Engineer: What is the target, and where on it does the binder sit?

Analyst: The target is a bacterial acylphosphatase, a small enzyme that hydrolyses acyl phosphates; the sequence may be one domain of it.

Target sequence: MKKRVHVFYSGRVQGVGFRMMAEETAHTLGVVGWVKNLRDRRVELVAEGEDGTLREFLDALHAGAMKNFIQQVEVSWSNASDTFNEFEIRYS

The binder is a nanobody, numbered sequentially along the chain shown.

Starting binder: DVQLVESGGGLVQPGGSLRLSCAASESIVSKYMMAWYRQGPGEQRELVAVILRSGFPLYADSVKGRFTISRDNAKNMVYLLMSNLRPEDTAVYYCNRYPLPPWGQGTQVTVSS

A model of the two together, with the target as the first chain:
């Protein structure tokens, strides 16, 4: 069943390769959506995919290479909108 | 699927150095993040290092300052230069595209006096 996750990341998450990491992880796992830097220094991410795949995606970001950069994570789950075709980095 | 062959492991004394190599069967090293993992005796697999497409490296805290991940896009190779090795670095080392689980046989590194 396809799900959607909306995530906000706080910590040392800008300027450390976080958005590129998210994009490449999504590409590898087959996840669609987007990620962007926010003006308040957070990173915002929206991802859609199968429930198990999304959990793998989040684990790779949260417990993997970026673990020591992330201080707080705010996660909201919902049903997929099925409106995305790729995973992209947004710049504003 | 892509085959990945790890090599360069061996027996080394504490304080020694080794360079591990990861040869990919296809031209993927420039297109994906690449990672080194390791699994010590009786331990769970852990991430050691990741190199982003841009070349930016990320390291586990336990190896930061001692290990260097790099790649050669023309040769389709990923490397891990390990310096100042310690007994706790003893493990089988594996490479793959991050975050995929390793599927090669790995290369054994043993740090022992």
């Amino acid at each position: 069943m396809k799900k959607r996750v909306h995530v906000f990341y706080s910590g040392r998450v800008q300027g450390v390769g976080f958005r590129m990491m998210a994009e490449e992880t999504a590409h590898t796992l087959g996840v669609v959506g987007w990620v962007k830097n926010l003006r308040d220094r957070r990173v915002e991410l929206v991802a859609e995919g199968e429930d198990g795949t999304l959990r793998e995606f989040l684990d790779a970001l949260h417990a993997g290479a970026m673990k020591n950069f992330i201080q707080q994570v705010e996660v909201s789950w919902s049903n997929a909108s099925d409106t995305f075709n790729e995973f992209e980095i947004r710049y504003s | 699927d892509v085959q990945l062959v790890e090599s360069g492991g061996g027996l080394v004394q504490p304080g020694g150095s080794l360079r591990l190599s990861c040869a990919a069967s296809e031209s993927i090293v420039s297109k994906y993040m690449m990672a080194w993992y390791r699994q010590g005796p009786g331990e769970q697999r852990e991430l050691v290092a990741v190199i982003l497409r841009s070349g930016f490296p990320l390291y586990a805290d336990s190896v930061k300052g001692r290990f260097t991940i790099s790649r050669d896009n023309a040769k389709n190779m990923v490397y891990l230069l390990m310096s100042n090795l310690r007994p706790e670095d003893t493990a089988v080392y594996y490479c793959n595209r991050y975050p995929l689980p390793p599927w090669g046989q790995g290369t054994q590194v043993t740090v022992s006096s």

The modelled site combines the target's helix residues M20, M21, E24, T25, T28, L29, A60, N68 and F69 with loop residues V16, G17, G64, A65 and M66. It is largely nonpolar, with an acidic spot at E24. On the binder, M33, L47, V50, L52 and L58 supply nonpolar contacts, and P99 and L100 extend them along the helix towards T28. R53 forms a salt bridge with the target's E24, D61 hydrogen-bonds to N68, and Y98 hydrogen-bonds to the backbone of A60.

Engineer: How far can these structures be trusted?

Analyst: They are computed, not measured. Every effect we discuss is read from a structure prediction model's interface score, and no experiment has confirmed any of it.

Engineer: Start in CDR1, with Y32F. What does Y32 do in the parent?

Analyst: It only grazes the target's E24 and T28. With F32, the predicted interface is essentially unchanged, so the parent stays as it is. F32 still brushes T28 but no longer meets E24. Phenylalanine is tyrosine without the hydroxyl, so that group probably contributes little here.

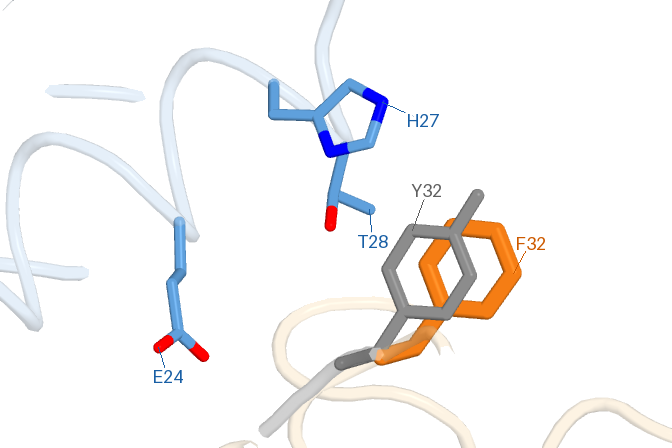
Y32F in close-up, with the old side chain gray, the new one orange and the target's E24, H27 and T28 blue. In every panel, a dashed line is a polar contact in that particular model; the text follows the consensus of the predictions, so the two can differ.

Engineer: Now two CDR2 mutations together, L52F and F56L. What are they replacing?

Analyst: L52 packs against the target's G17 and M20, while F56 just touches V16. The double mutant is a far better predicted binder and becomes the parent. F52 now covers M20, M21 and E24, and L56 brushes M20. Around them, Y32 packs against T28, and K31 and R53 gain hydrogen bonds to H27, though D61 loses its bond to N68. Greater nonpolar contact with the methionines may help, but the pair can't be split into separate credits.

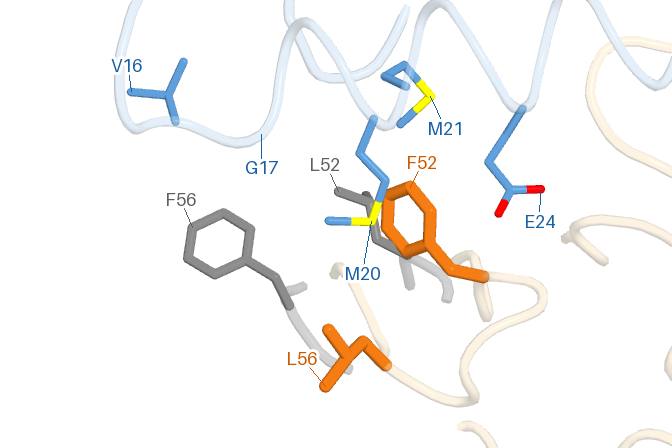
L52F and F56L beside the target's V16, G17, M20, M21 and E24.

Engineer: From that parent, take F52L with S54V. Position 52 returns to leucine, and a small polar residue becomes nonpolar. What is at stake?

Analyst: F52 packs against the target's M20, M21 and E24; S54 has only a marginal contact with E24. By the score this mutant is inferior, so F52 and S54 stay. Yet L52 reaches the same three residues, and V54 lightly touches M20 and E24. R53 loses its salt bridges with E23 and E24, while M33, L47 and L58 each gain a contact. That mixture doesn't explain the result.

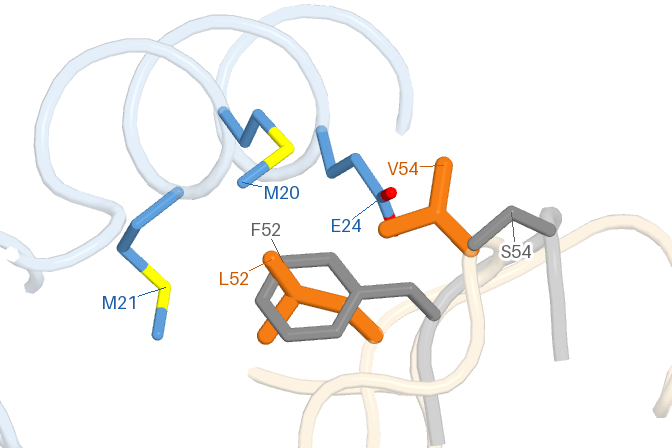
F52L and S54V, drawn with the target's M20, M21 and E24.

Engineer: What about R53T, also in CDR2? It removes a positive charge facing an acidic patch.

Analyst: In the parent, R53 makes salt bridges with the target's E23 and E24, hydrogen-bonds to H27, and bonds to E24 through its own backbone. Despite that list, the modelled interface improves with threonine, and R53T is carried forward. T53 keeps the backbone bond to E24 and adds one from its side chain, while the contacts with E23 and H27 disappear. A likely reason is that a short polar side chain can satisfy E24 without a long, charged one.

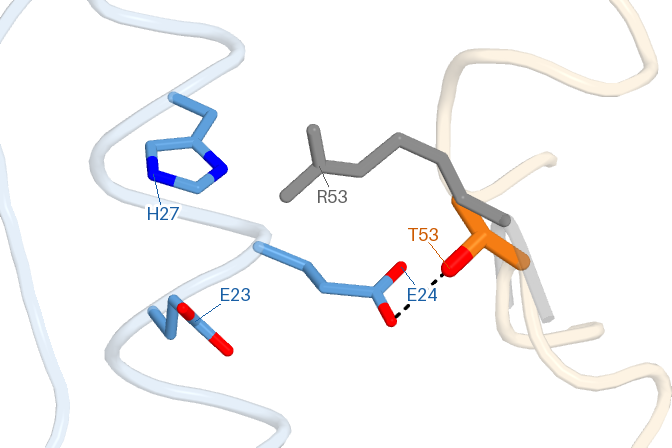
R53T next to the target's E23, E24 and H27.

Engineer: With T53 in the parent, try L56I and L58Y, both in CDR2.

Analyst: L56 brushes the target's M20, and L58 packs against A65. The modelled interaction gets weaker, and neither mutation is kept. I56 still brushes M20. Y58 still packs against A65 and even gains a hydrogen bond to its backbone, so the listed contacts don't account for the decline.

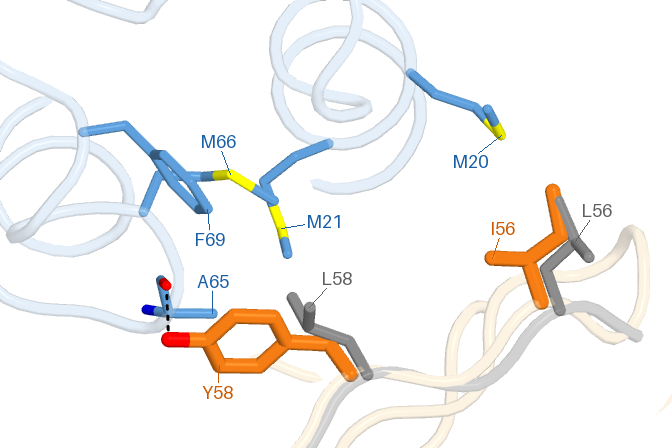
L58Y and L56I, shown with the target's M20, M21, A65, M66 and F69.

Engineer: Here is a larger CDR2 set: F52L, S54V, P57K and L58Y. Three of those mutations have appeared before in other company. What does the parent have at these positions?

Analyst: F52 packs against the target's M20, M21 and E24, S54 grazes M20, P57 has no steady contact, and L58 packs against A65. This time the mutant is a better predicted binder, and all four mutations enter the parent. L52 holds the same three residues, V54 brushes M20 and E24, and K57 still touches nothing steadily. Y58 now spreads over M21, A65, M66 and F69 and hydrogen-bonds to the backbone of V16. That wider reach is a plausible source of the gain, but no variant isolates it.

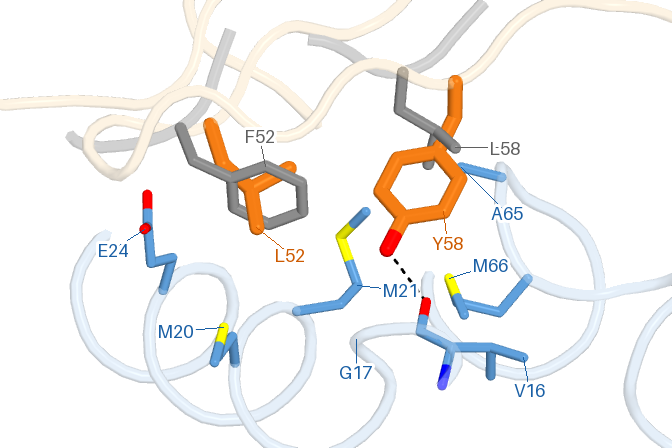
L58Y and F52L against the target's V16, G17, M20, M21, E24, A65 and M66.

Engineer: Next, four mutations across all three CDRs: Y32M, T53I, Y58L and L100V. What do the old residues hold?

Analyst: Y32 and L100 both pack against the target's T28. T53 bonds to E24 through side chain and backbone, and Y58 has the broad contacts just described. The modelled interface deteriorates badly, and the parent is retained. M32 only skims T28, and V100 has no steady contact. I53 keeps its backbone bond but not the side-chain one, while L58 covers just A65 and M66. Neither isoleucine nor leucine has a side chain able to hydrogen-bond, which may be part of the loss.

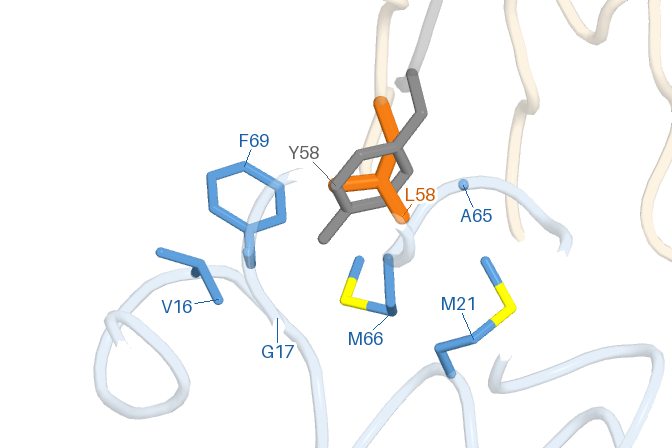
Y58L with the target's V16, G17, M21, A65, M66 and F69.

Engineer: Consider a gentler-looking pair, V50A in CDR2 and L100I in CDR3.

Analyst: V50 lightly touches the target's M21 and A65, and L100 packs against T28. By the score the mutant is far inferior, and the parent doesn't change. The model no longer settles on a placement, so new contacts can't be read. Alanine offers less nonpolar surface than valine, but the pair leaves the cause unresolved.

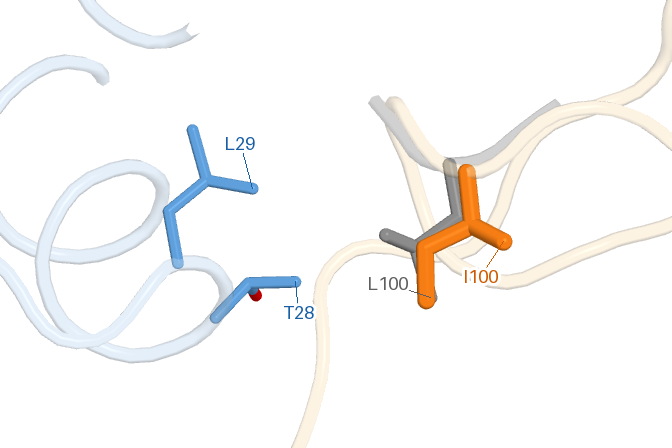
L100I laid onto the parent's pose, near the target's T28 and L29.

Engineer: And Y32Q with L100K, which makes both places more polar?

Analyst: Both old residues pack against the target's T28. The mutant is a poorer predicted binder, so Y32 and L100 remain. Q32 finds no steady contact, and K100 merely brushes T28. Polar or charged side chains probably suit this packing less well than tyrosine and leucine.

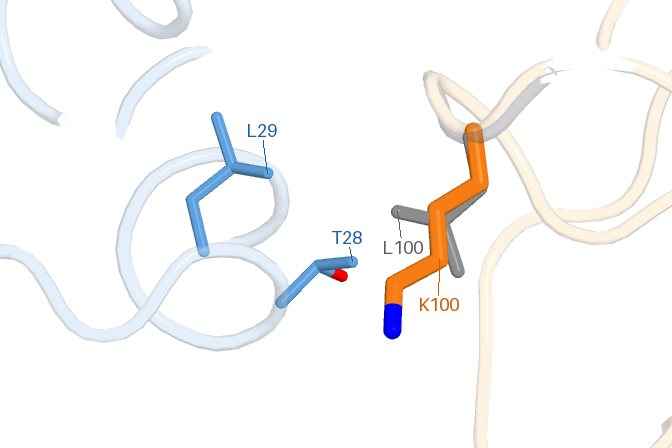
L100K beside the target's T28 and L29.

Engineer: Staying in CDR1, what about K31Y and Y32R? They move the positive charge one place along.

Analyst: K31 has no steady contact in the parent, while Y32 packs against the target's T28. The predicted interaction becomes much weaker, and both mutations are dropped. There is no dependable pose to inspect. Replacing the aromatic ring at 32 with a charged chain may cost packing, though K31Y could also contribute.

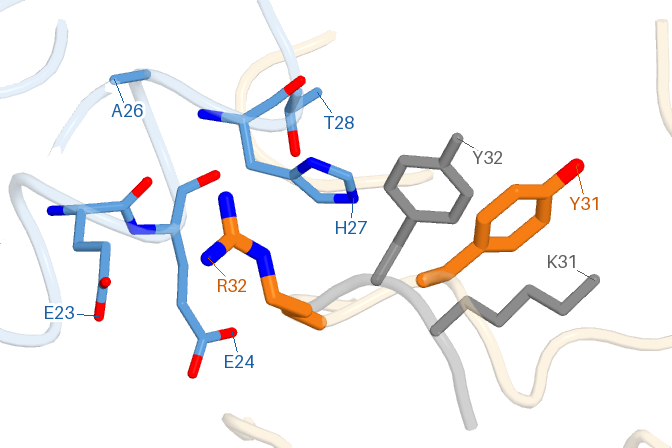
Y32R and K31Y laid onto the parent's pose, with the target's E23, E24, A26, H27 and T28.

Engineer: Take Y32G with V54D. One removes a side chain, and the other introduces a negative charge.

Analyst: Y32 packs against the target's T28, and V54 lightly touches M20 and E24. This mutant scores far below the parent, which is kept. The binder adopts a different pose, in which D54 forms a salt bridge with the target's R12 and G32 only grazes M20. Glycine has no side chain to replace tyrosine's packing, and the new charge pair apparently doesn't compensate.

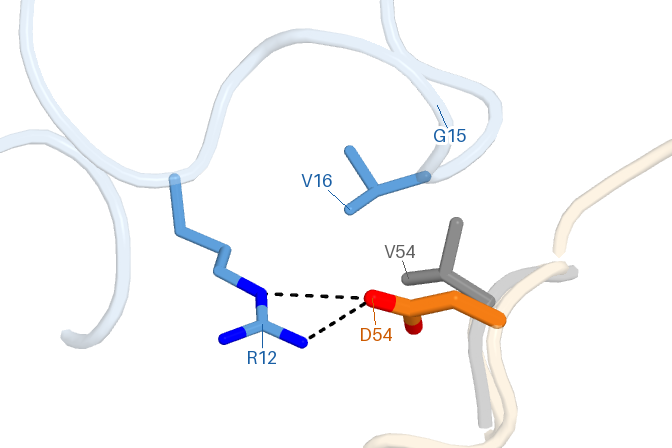
V54D in the mutant's pose, with the old binder laid onto it and the target's R12, G15 and V16 drawn.

Engineer: L52Y, alone. Position 52 has held both leucine and phenylalanine, so what might tyrosine do?

Analyst: L52 packs against the target's M20, M21 and E24. With tyrosine, the modelled interface becomes much worse, and L52 stays. The pose shifts: Y52 packs against M21 and A65 and hydrogen-bonds to the backbone of A65, but loses M20 and E24. Y32 also loses T28, and M33 loses M21. An earlier parent accepted phenylalanine, so aromatic bulk alone is a doubtful explanation; the added polar hydroxyl may matter.

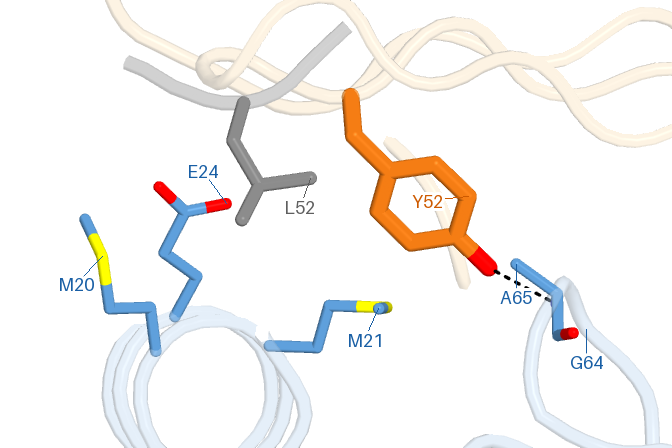
L52Y with the target's M20, M21, E24, G64 and A65.

Engineer: Now a single CDR3 mutation, P99Y. What does the proline touch?

Analyst: It packs against the target's T25, T28, L29 and A60. The change makes a far poorer predicted binder, and P99 is retained. Y99 keeps only A60, and Y58 loses F69. The larger tyrosine probably fits this spot less well than compact, nonpolar proline.

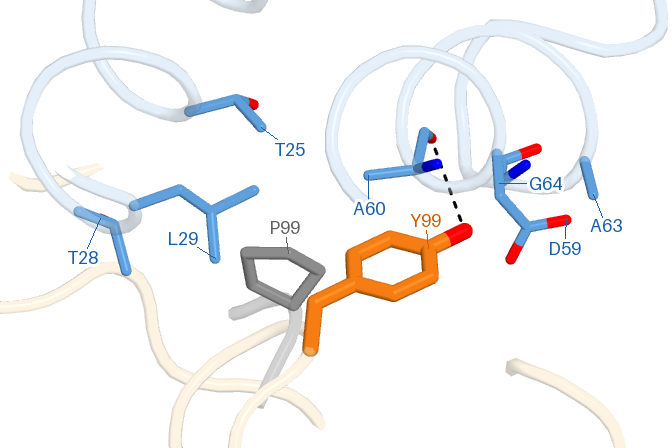
P99Y among the target's T25, T28, L29, D59, A60, A63 and G64.

Engineer: Then a set of four: K31R, L52Y, Y98A and P99L. Which parent contacts does it put at risk?

Analyst: K31 has none that are steady. L52 covers the target's M20, M21 and E24, and P99 covers T25, T28, L29 and A60. Y98 packs against M21 and hydrogen-bonds to the backbones of A60 and A65. The modelled interaction is severely weakened, so nothing is carried forward, and the model finds no reliable placement. L52Y is already costly alone. Y98A also removes a ring and a hydroxyl, but its own share can't be measured here.

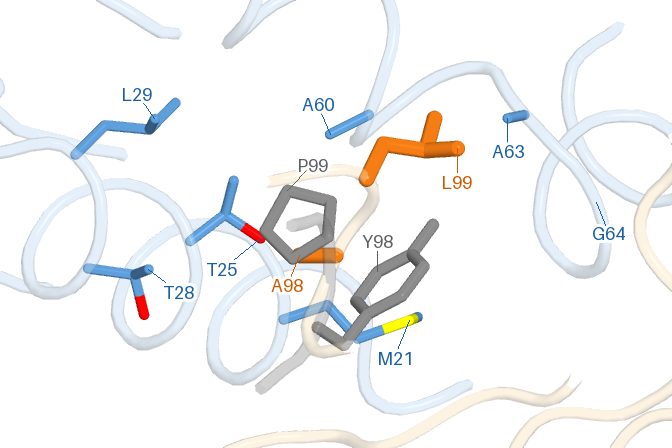
P99L and Y98A with the target's M21, T25, T28, L29, A60, A63 and G64.

Engineer: How about Y58P in CDR2 with P99S in CDR3?

Analyst: Y58 packs against the target's M21, A65, M66 and F69 and bonds to the backbone of V16; P99 spans T25, T28, L29 and A60. The mutant is far inferior by the score, and the parent survives intact. No trustworthy pose remains. Proline can't supply tyrosine's side-chain hydrogen bond, and serine is more polar than proline, so either change could hurt.

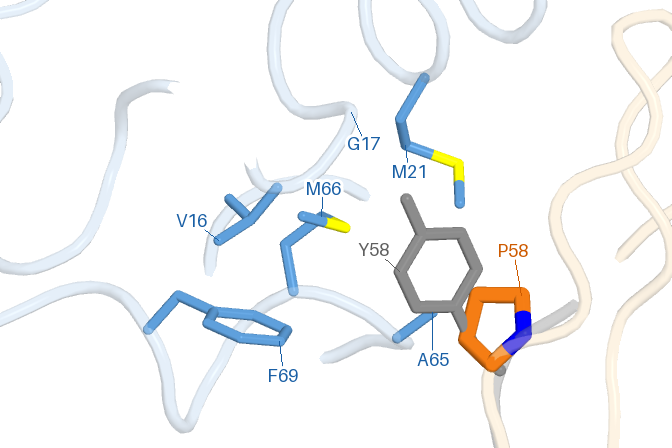
Y58P laid onto the parent's pose, near the target's V16, G17, M21, A65, M66 and F69.

Engineer: And Y98Q by itself? Glutamine can still form hydrogen bonds.

Analyst: Y98 packs against the target's M21 and hydrogen-bonds to the backbones of A60 and A65. Even so, the predicted interface deteriorates sharply, and Y98 stays. The model offers no confident arrangement for Q98. Since glutamine is polar but lacks an aromatic ring, the ring itself probably matters.

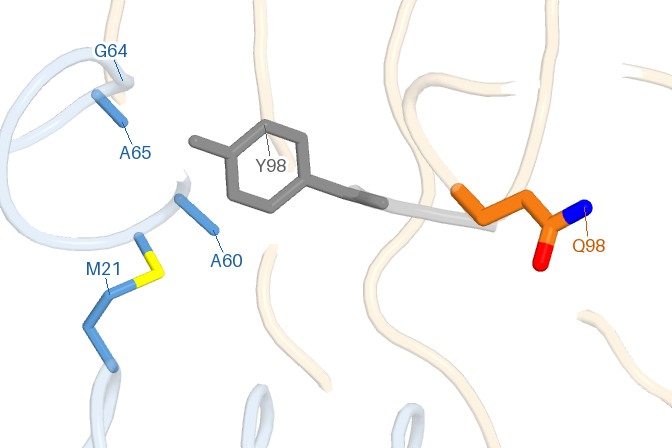
Y98Q laid onto the parent's pose, with the target's M21, A60, G64 and A65.

Engineer: Which design is best overall?

Analyst: The parent that gained F52L, S54V, P57K and L58Y together. Relative to the start, it carries R53T, S54V, F56L, P57K and L58Y, with position 52 back at its original leucine. It is a far better predicted binder than the start, and its modelled interface is confident.

Final binder: DVQLVESGGGLVQPGGSLRLSCAASESIVSKYMMAWYRQGPGEQRELVAVILTVGLKYYADSVKGRFTISRDNAKNMVYLLMSNLRPEDTAVYYCNRYPLPPWGQGTQVTVSS

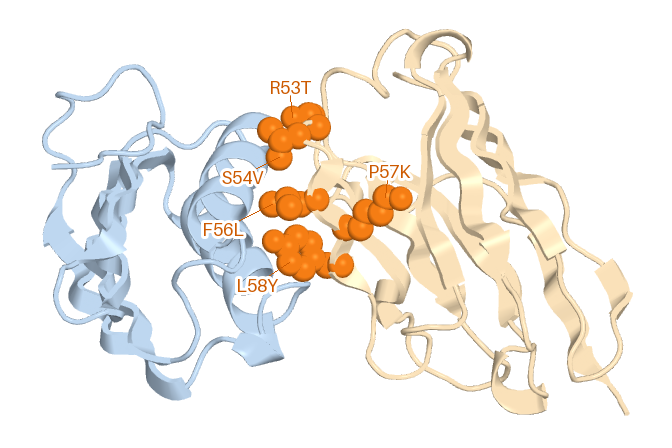
The whole final complex, with the target pale blue, the binder pale orange and the side chains that differ from the start as orange spheres.

Engineer: So what does this target want from a binder?

Analyst: The predictions favor a mostly nonpolar surface with a few well-placed hydrogen bonds. The clearest evidence comes from single mutations. Position 99 favors proline against the target's T25, T28, L29 and A60, and position 98 favors tyrosine, which combines packing on M21 with bonds to the backbones of A60 and A65. Position 52 favors leucine over M20, M21 and E24; phenylalanine is workable in an earlier parent, but tyrosine is costly. At 53, threonine beats arginine beside E24, so a matching charge isn't automatically the better choice.

Other lessons are less certain because mutations came together. Tyrosine at 58 belongs to the best design, where it reaches from V16 to F69, yet it also appears in a losing pair, so its value seems to depend on its neighbors. Position 32 favors an aromatic residue near T28, with methionine, glutamine, arginine and glycine all appearing in losing sets. Leucine at 100 and valine at 50 are sensible to keep, though their replacements were never tested alone. Avoid polar or charged swaps in the packed positions, and don't assume that a new hydrogen bond or salt bridge will repay lost packing.